Client: The target is the small subunit of 3-isopropylmalate dehydratase from Caldanaerobacter subterraneus subsp. tengcongensis.

Target sequence: MQGKAIKYGDNIDTDVIIPARFLNTSDPKELAEHCMEDLDREFKNKVKEGDILVVGENFGCGSSREHAPLAIKASGISCIIAKSFARIFYRNAINIGLPILESREAVDGIEEGDIVSVDVDNGIIRNVTKGTEFKAQPFPEFIKEIIKYGGLINYVREKVR

Starting minibinder: SDDEFSAEEIRAAMRIFRELFEKIKGSGDDDEEWLYLLFELFLDFLERIRRERRERRRRARRR

Predicted complex (target, then binder):
Amino acid sequence: MQGKAIKYGDNIDTDVIIPARFLNTSDPKELAEHCMEDLDREFKNKVKEGDILVVGENFGCGSSREHAPLAIKASGISCIIAKSFARIFYRNAINIGLPILESREAVDGIEEGDIVSVDVDNGIIRNVTKGTEFKAQPFPEFIKEIIKYGGLINYVREKVR
Amino acid sequence: SDDEFSAEEIRAAMRIFRELFEKIKGSGDDDEEWLYLLFELFLDFLERIRRERRERRRRARRR
């Protein structure tokens, strides 16, 4: 996958990702419209399908919100690269097959607007704009498969049928 | 509906999760973190099954 890097900082919590006032809808398109709205009102105008979200420490901290990774995925973000993820966000992203990668070096080596290429299976992150390459933290095979099938339920359905 | 898991499919899913637990349990020093994540994903699957059974019963009562 390849896209433009959209970069933010540390400790972006689930209320910042998708404010509580929008949790009454289950429509992915409506959630995407308001994704990151309180952090960066221009997010919805910046993001193009396939773009890469690059963030710092503890992304998705705060309370559990299944709507948070859903809003990000629905916005057109193809992958999140972070220095670290909060555990509950990590699990919720896996559940819906939203690719997430941890790499401090990649986050430090990618600027807003850089073109980034990601190979999730091999954990390779390339900054195409700068001609650099980084490695992400490895996943167990079952996590990669869940992501590849588009989430937990899809993974189980394909394995049992 | 086509999206719902049959009883046979649920039994097969239980075997899949059991196999994953055994594989990770024997794999090394970092297995606790991955076992905990796998356990949480398993609970998420079970909750999906619980919701499907509630919805099936609700549809049956309306008939």

Consultant: All the structures and effects on binding here are computed rather than measured.

Client: What does E9R+D30P+L38I do to the binder?

Consultant: It is expected to hurt badly, leaving no reliable bound structure. In the first helix, binder E9 pairs with target R161, so arginine would bring like charges together. Binder L38 originally meets target F142, while D30 lies in a loop without lasting contact.

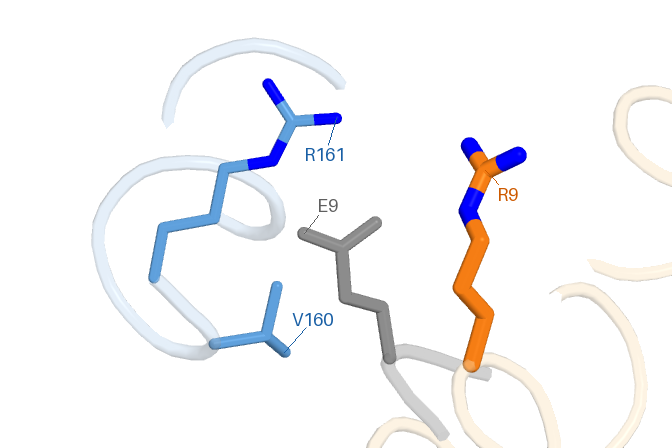
E9R is overlaid on the earlier pose near target V160 and R161, with the old side chain gray, the new one orange and target residues blue. Throughout, dashed lines are the polar contacts of just the one model drawn; only those that persist from model to model count as bonds in the text.

Client: And I24V+L37D+F45Y?

Consultant: This variant is also expected to hurt greatly. In the second helix, binder L37 lies against target Y90, R91 and I143. Aspartate forms salt bridges with target R87 and R91 but abandons Y90 and I143, suggesting that charge cannot replace nonpolar contact here. Binder V24 keeps target F142, while Y45 shifts from target V156 to I153.

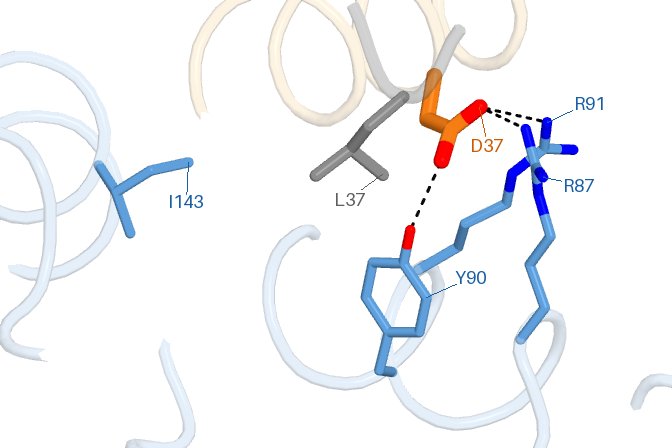
L37D is shown with target R87, Y90, R91 and I143.

Client: What about D3G+L20F+F45Y?

Consultant: Expect it to hurt. The new rings reach further, binder F20 adding target I146 and Y155, and Y45 adding target L152 and I153. However, binder position 3 loses its backbone hydrogen bond to target R157, and binder F5 and F17 leave target V156. Bulk may be displacing useful neighbours.

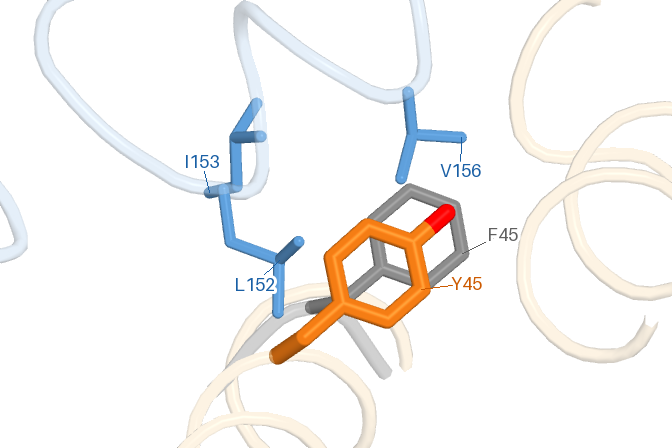
F45Y is shown with target L152, I153 and V156.

Client: How does E4D+A12I+A13W fare?

Consultant: It is expected to hurt. Despite their size, binder I12 and W13 only graze target V160 and V156, respectively. Binder D4 makes no lasting contact, and nearby F5 loses target I153 and V156. I infer that this face of the first helix sits best with small side chains.

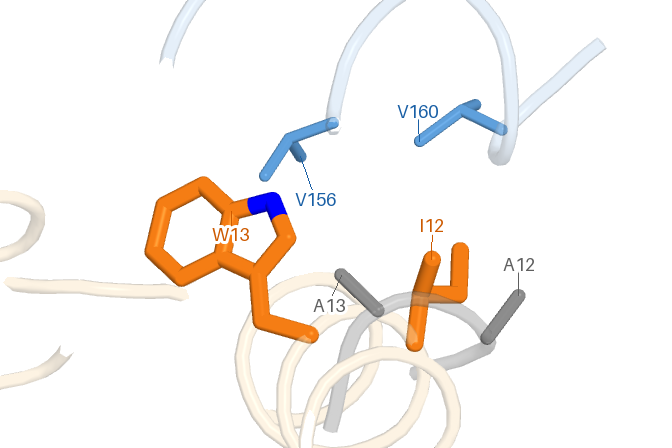
A12I+A13W is shown with target V156 and V160.

Client: What happens with D2P+I24V+D44L?

Consultant: This one is expected to help, and becomes the best design so far. In the second helix, binder position 44 trades a salt bridge to target R91 and a hydrogen bond to N95 for leucine packing against both. Long polar side chains offer carbon surface too, which may explain the fit. Binder V24 retains target F142, and P2 lacks lasting contact here. No swap earns the credit alone.

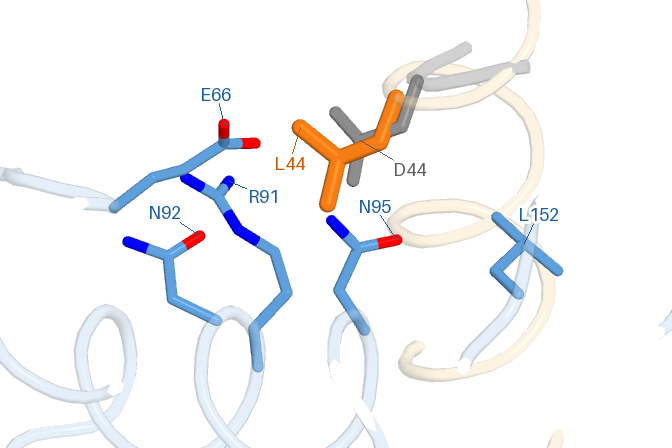
D44L is shown with target R91, N92, N95 and L152.

Client: From there, L20I+W34D+L44D?

Consultant: It is expected to hurt substantially. Binder W34, early in the second helix, covers target P140 and I143, whereas aspartate keeps only P140. A small charged group probably suits that nonpolar patch poorly. Binder I20 adds target F142, and D44 regains its polar bonds.

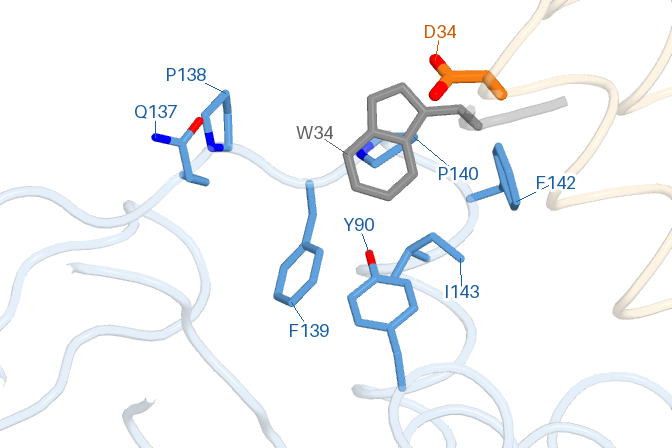
W34D is shown with target P140, F142 and I143.

Client: And E9Q+L41M+L44D?

Consultant: No real change is expected, so the swaps are not kept. Binder Q9 still meets target V160. Binder M41 keeps target L152 but exchanges I94 and N95 for R91 and I146. With aspartate back at binder position 44, leucine there looks dispensable, unless the other swaps compensate.

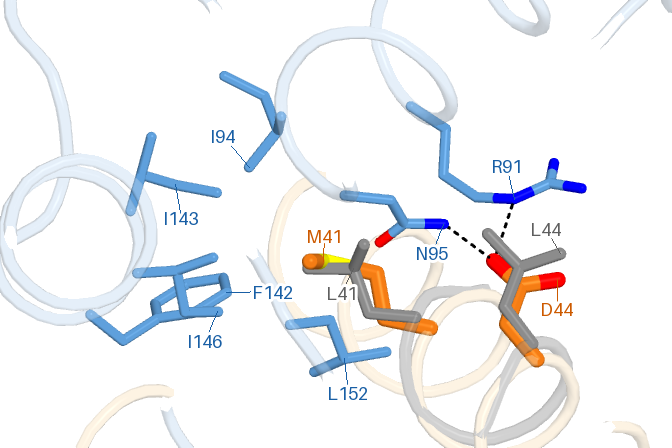
L41M+L44D is shown with target R91, I94, N95, I146 and L152.

Client: What of A12W+A13V+L20V?

Consultant: Expect it to hurt severely, with no dependable placement on the target. The binder's two alanines face target V156 and V160, so crowding is again plausible. Shortening binder L20 could also cost its contact with target Y155.

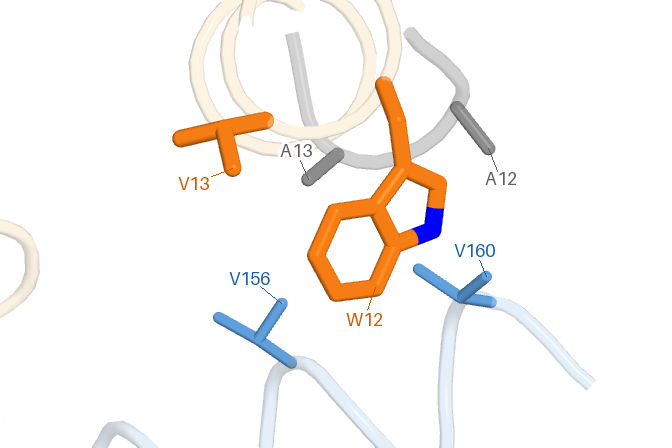
A12W+A13V is shown with target V156 and V160.

Client: How about I16F+V24M+F45Y?

Consultant: This variant is expected to hurt a great deal, and its binding position is uncertain. Beforehand, binder I16 meets target K159 and V160, binder V24 meets target F142, and binder F45 meets target V156. Each swap enlarges a side chain already in contact, perhaps overfilling the interface.

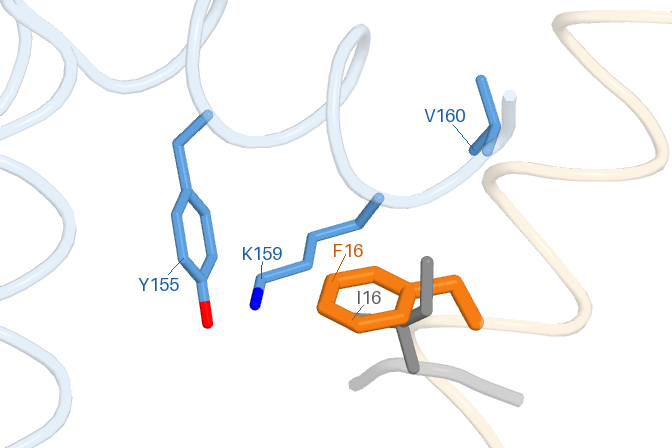
I16F is shown with target Y155, K159 and V160.

Client: And F5L+L37F+L41M?

Consultant: It is expected to hurt heavily, with no credible complex. Binder F5, in the opening loop, spans target I153, V156 and R157, which leucine may cover less well. A ring at binder position 37 could crowd target R91 and I143. L41M was tolerated earlier, making the other swaps likelier causes.

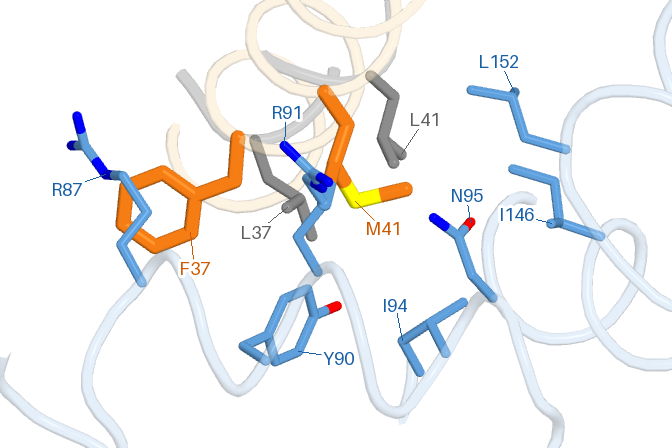
L41M+L37F is shown with target Y90, R91, I94 and L152.

Client: What does A12E+L20Y+E40I give?

Consultant: Again it is expected to hurt sharply, and no trustworthy pose emerges. Binder position 12 would put a charge against nonpolar target V160, position 20 would add bulk beside target Y155, and position 40 would forfeit its salt bridge to target R87. Any of these could matter.

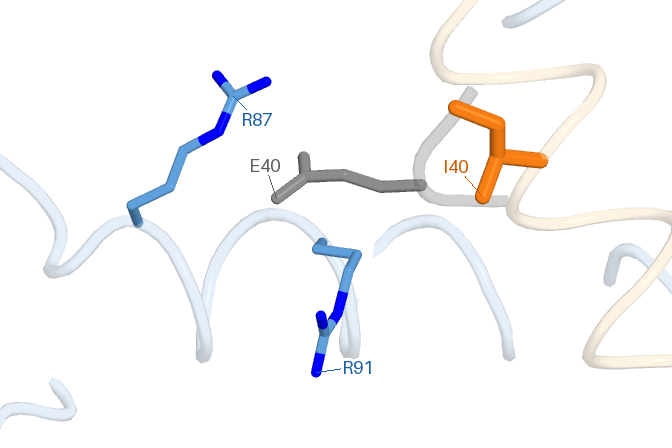
E40I is overlaid on the earlier pose near target R87 and R91.

Client: And I16L+K25A+E40Q?

Consultant: The combination is expected to help, and is carried forward as the best design so far. Binder L16 keeps target K159 and exchanges V160 for Y155 and V156, perhaps because leucine branches further from the backbone. Binder Q40 hydrogen-bonds to target R91, while binder E33 takes over the salt bridge to target R87. Binder W34 and L37 gain target Y90, and position 25 stays off the interface.

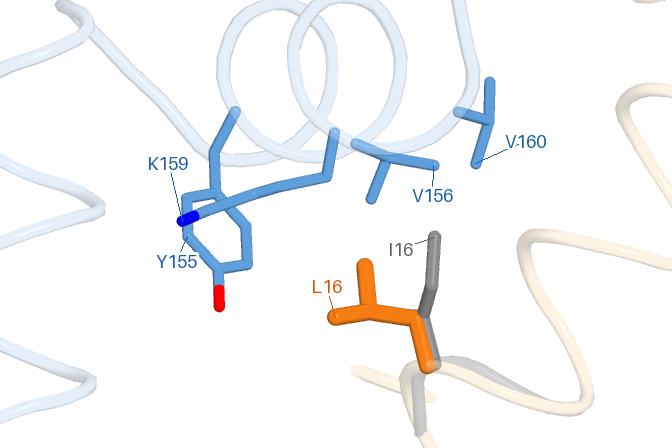
I16L is shown with target Y155, V156, K159 and V160.

Client: Building on that, E9Q+A12M+L41I?

Consultant: It is expected to hurt. Binder I41 keeps target L152 and gains I146, but loses I94 and N95, so its branching may fit less well. Binder Q9 gives up the salt bridge to target R161, while M12 still touches target V160.

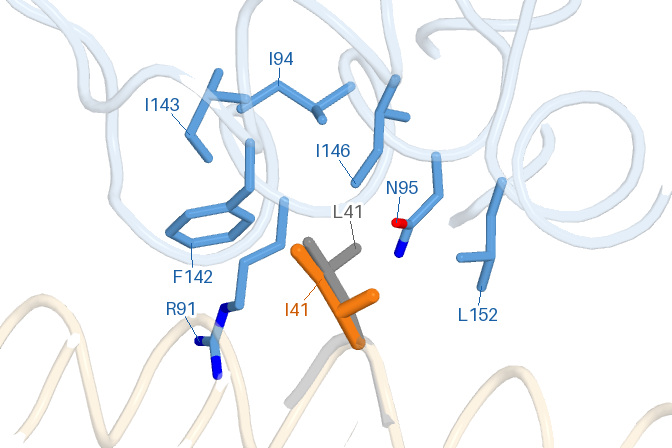
L41I is shown with target I94, N95, I146 and L152.

Client: What about D3W+F5E+L44D?

Consultant: Expect this to hurt as well. Binder positions 3 and 5 both let go, losing the backbone bond to target R157 and the ring's spread across target I153, V156, R157 and V160. That probably matters more than binder D44, which restores its polar bonds to target R91 and N95.

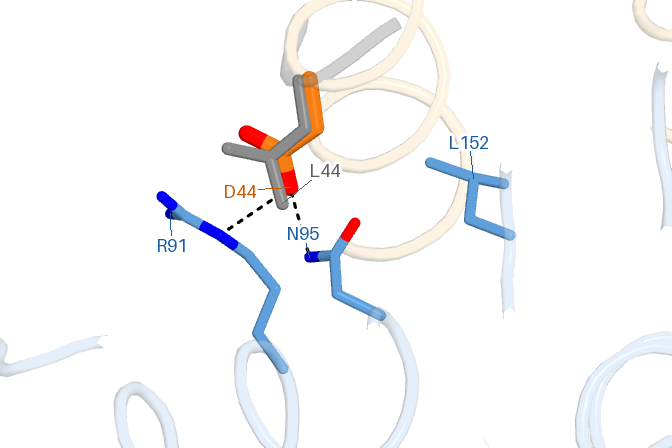
L44D is shown with target R91, N95 and L152.

Client: And V24F+L37V+F45W?

Consultant: These swaps are expected to hurt. Binder V37 loses target R91 and only brushes Y90 and I143, suggesting that valine is too short. Binder F24 adds target P140, but the larger W45 gains no partner beyond target V156.

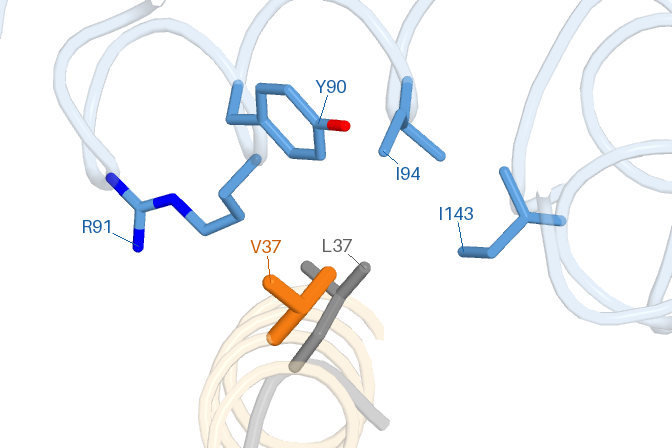
L37V is shown with target Y90, R91 and I143.

Client: How does E9Q+W34Y+R48F compare?

Consultant: It is expected to make little difference, so the best design so far stands. Binder Y34 loses target Y90 but still covers P140 and I143. Binder F48 keeps target I153 and removes a positive charge near R157, while Q9 loses its pairing with target R161. Gains and losses may cancel.

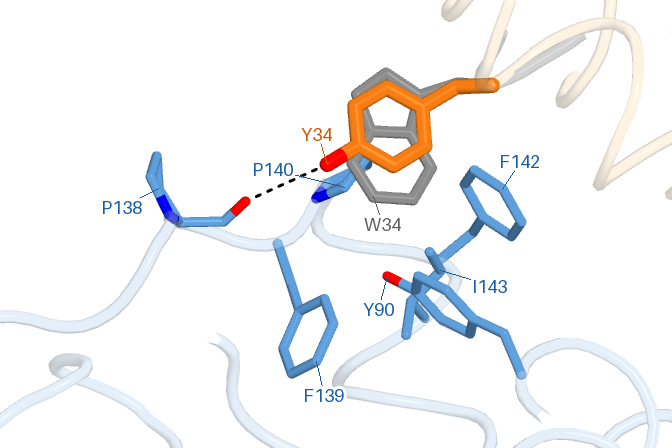
W34Y is shown with target Y90, P140 and I143.

Client: And W34Y+L41M+R48F?

Consultant: This variant is expected to hurt. Binder M41 loses target N95 and reaches I143 and I146, while binder Y34 retains only target P140. Binder F48 stays against target I153. Each swap appeared in a neutral variant, so methionine and tyrosine may be competing around target I143.

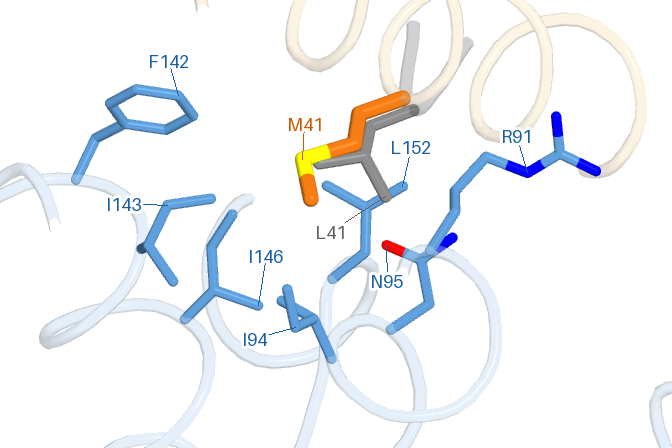
L41M is shown with target I94, N95, I143, I146 and L152.

Client: What about A13W+E33G+Y36I?

Consultant: It is expected to hurt considerably, with no convincing bound arrangement. Tryptophan at binder position 13 may crowd target V156 and V160. Glycine at 33 removes the salt bridge to target R87 and could loosen the second helix. Binder Y36 only skims that arginine beforehand.

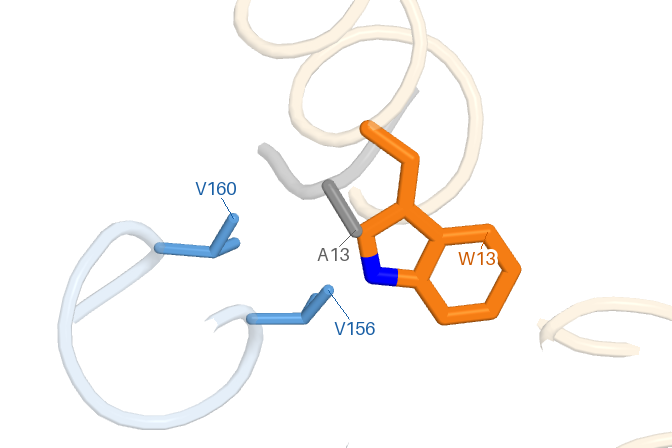
A13W is shown with target V156 and V160.

Client: Which design is best overall?

Consultant: The one carrying D2P+I16L+I24V+K25A+E40Q+D44L. It is predicted to bind better than the start, with a confidently modelled interface.

Final sequence: SPDEFSAEEIRAAMRLFRELFEKVAGSGDDDEEWLYLLFQLFLLFLERIRRERRERRRRARRR

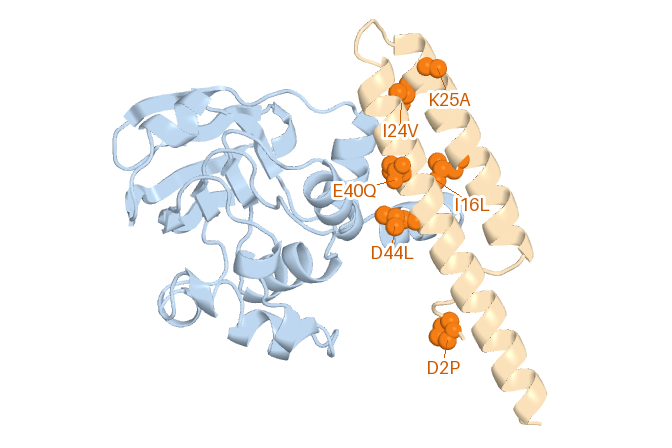
The final complex shows the target in pale blue, the binder in pale orange and side chains changed from the start as orange spheres.

Client: What does this target want from a binder?

Consultant: The predictions favor closely fitted nonpolar contacts, though grouped swaps leave individual preferences as inferences. Along the target's last helix, they favor binder F5, L16, F17, L20 and F45, with small alanines at 12 and 13. Binder V24 and L38 cover target F142, and an aromatic at binder 34 covers target P140 and I143. Leucines suit binder 37 and 41, against target Y90, I94 and L152.

Polar groups fit at the edges, where binder E33 meets target R87, binder Q40 meets target R91, and binder E9 meets target R161. Binder position 44 appears to accept leucine or aspartate. Avoid charges at binder 5, 34 and 37, shortening L37, and extra bulk at 12, 13, 20 or 45.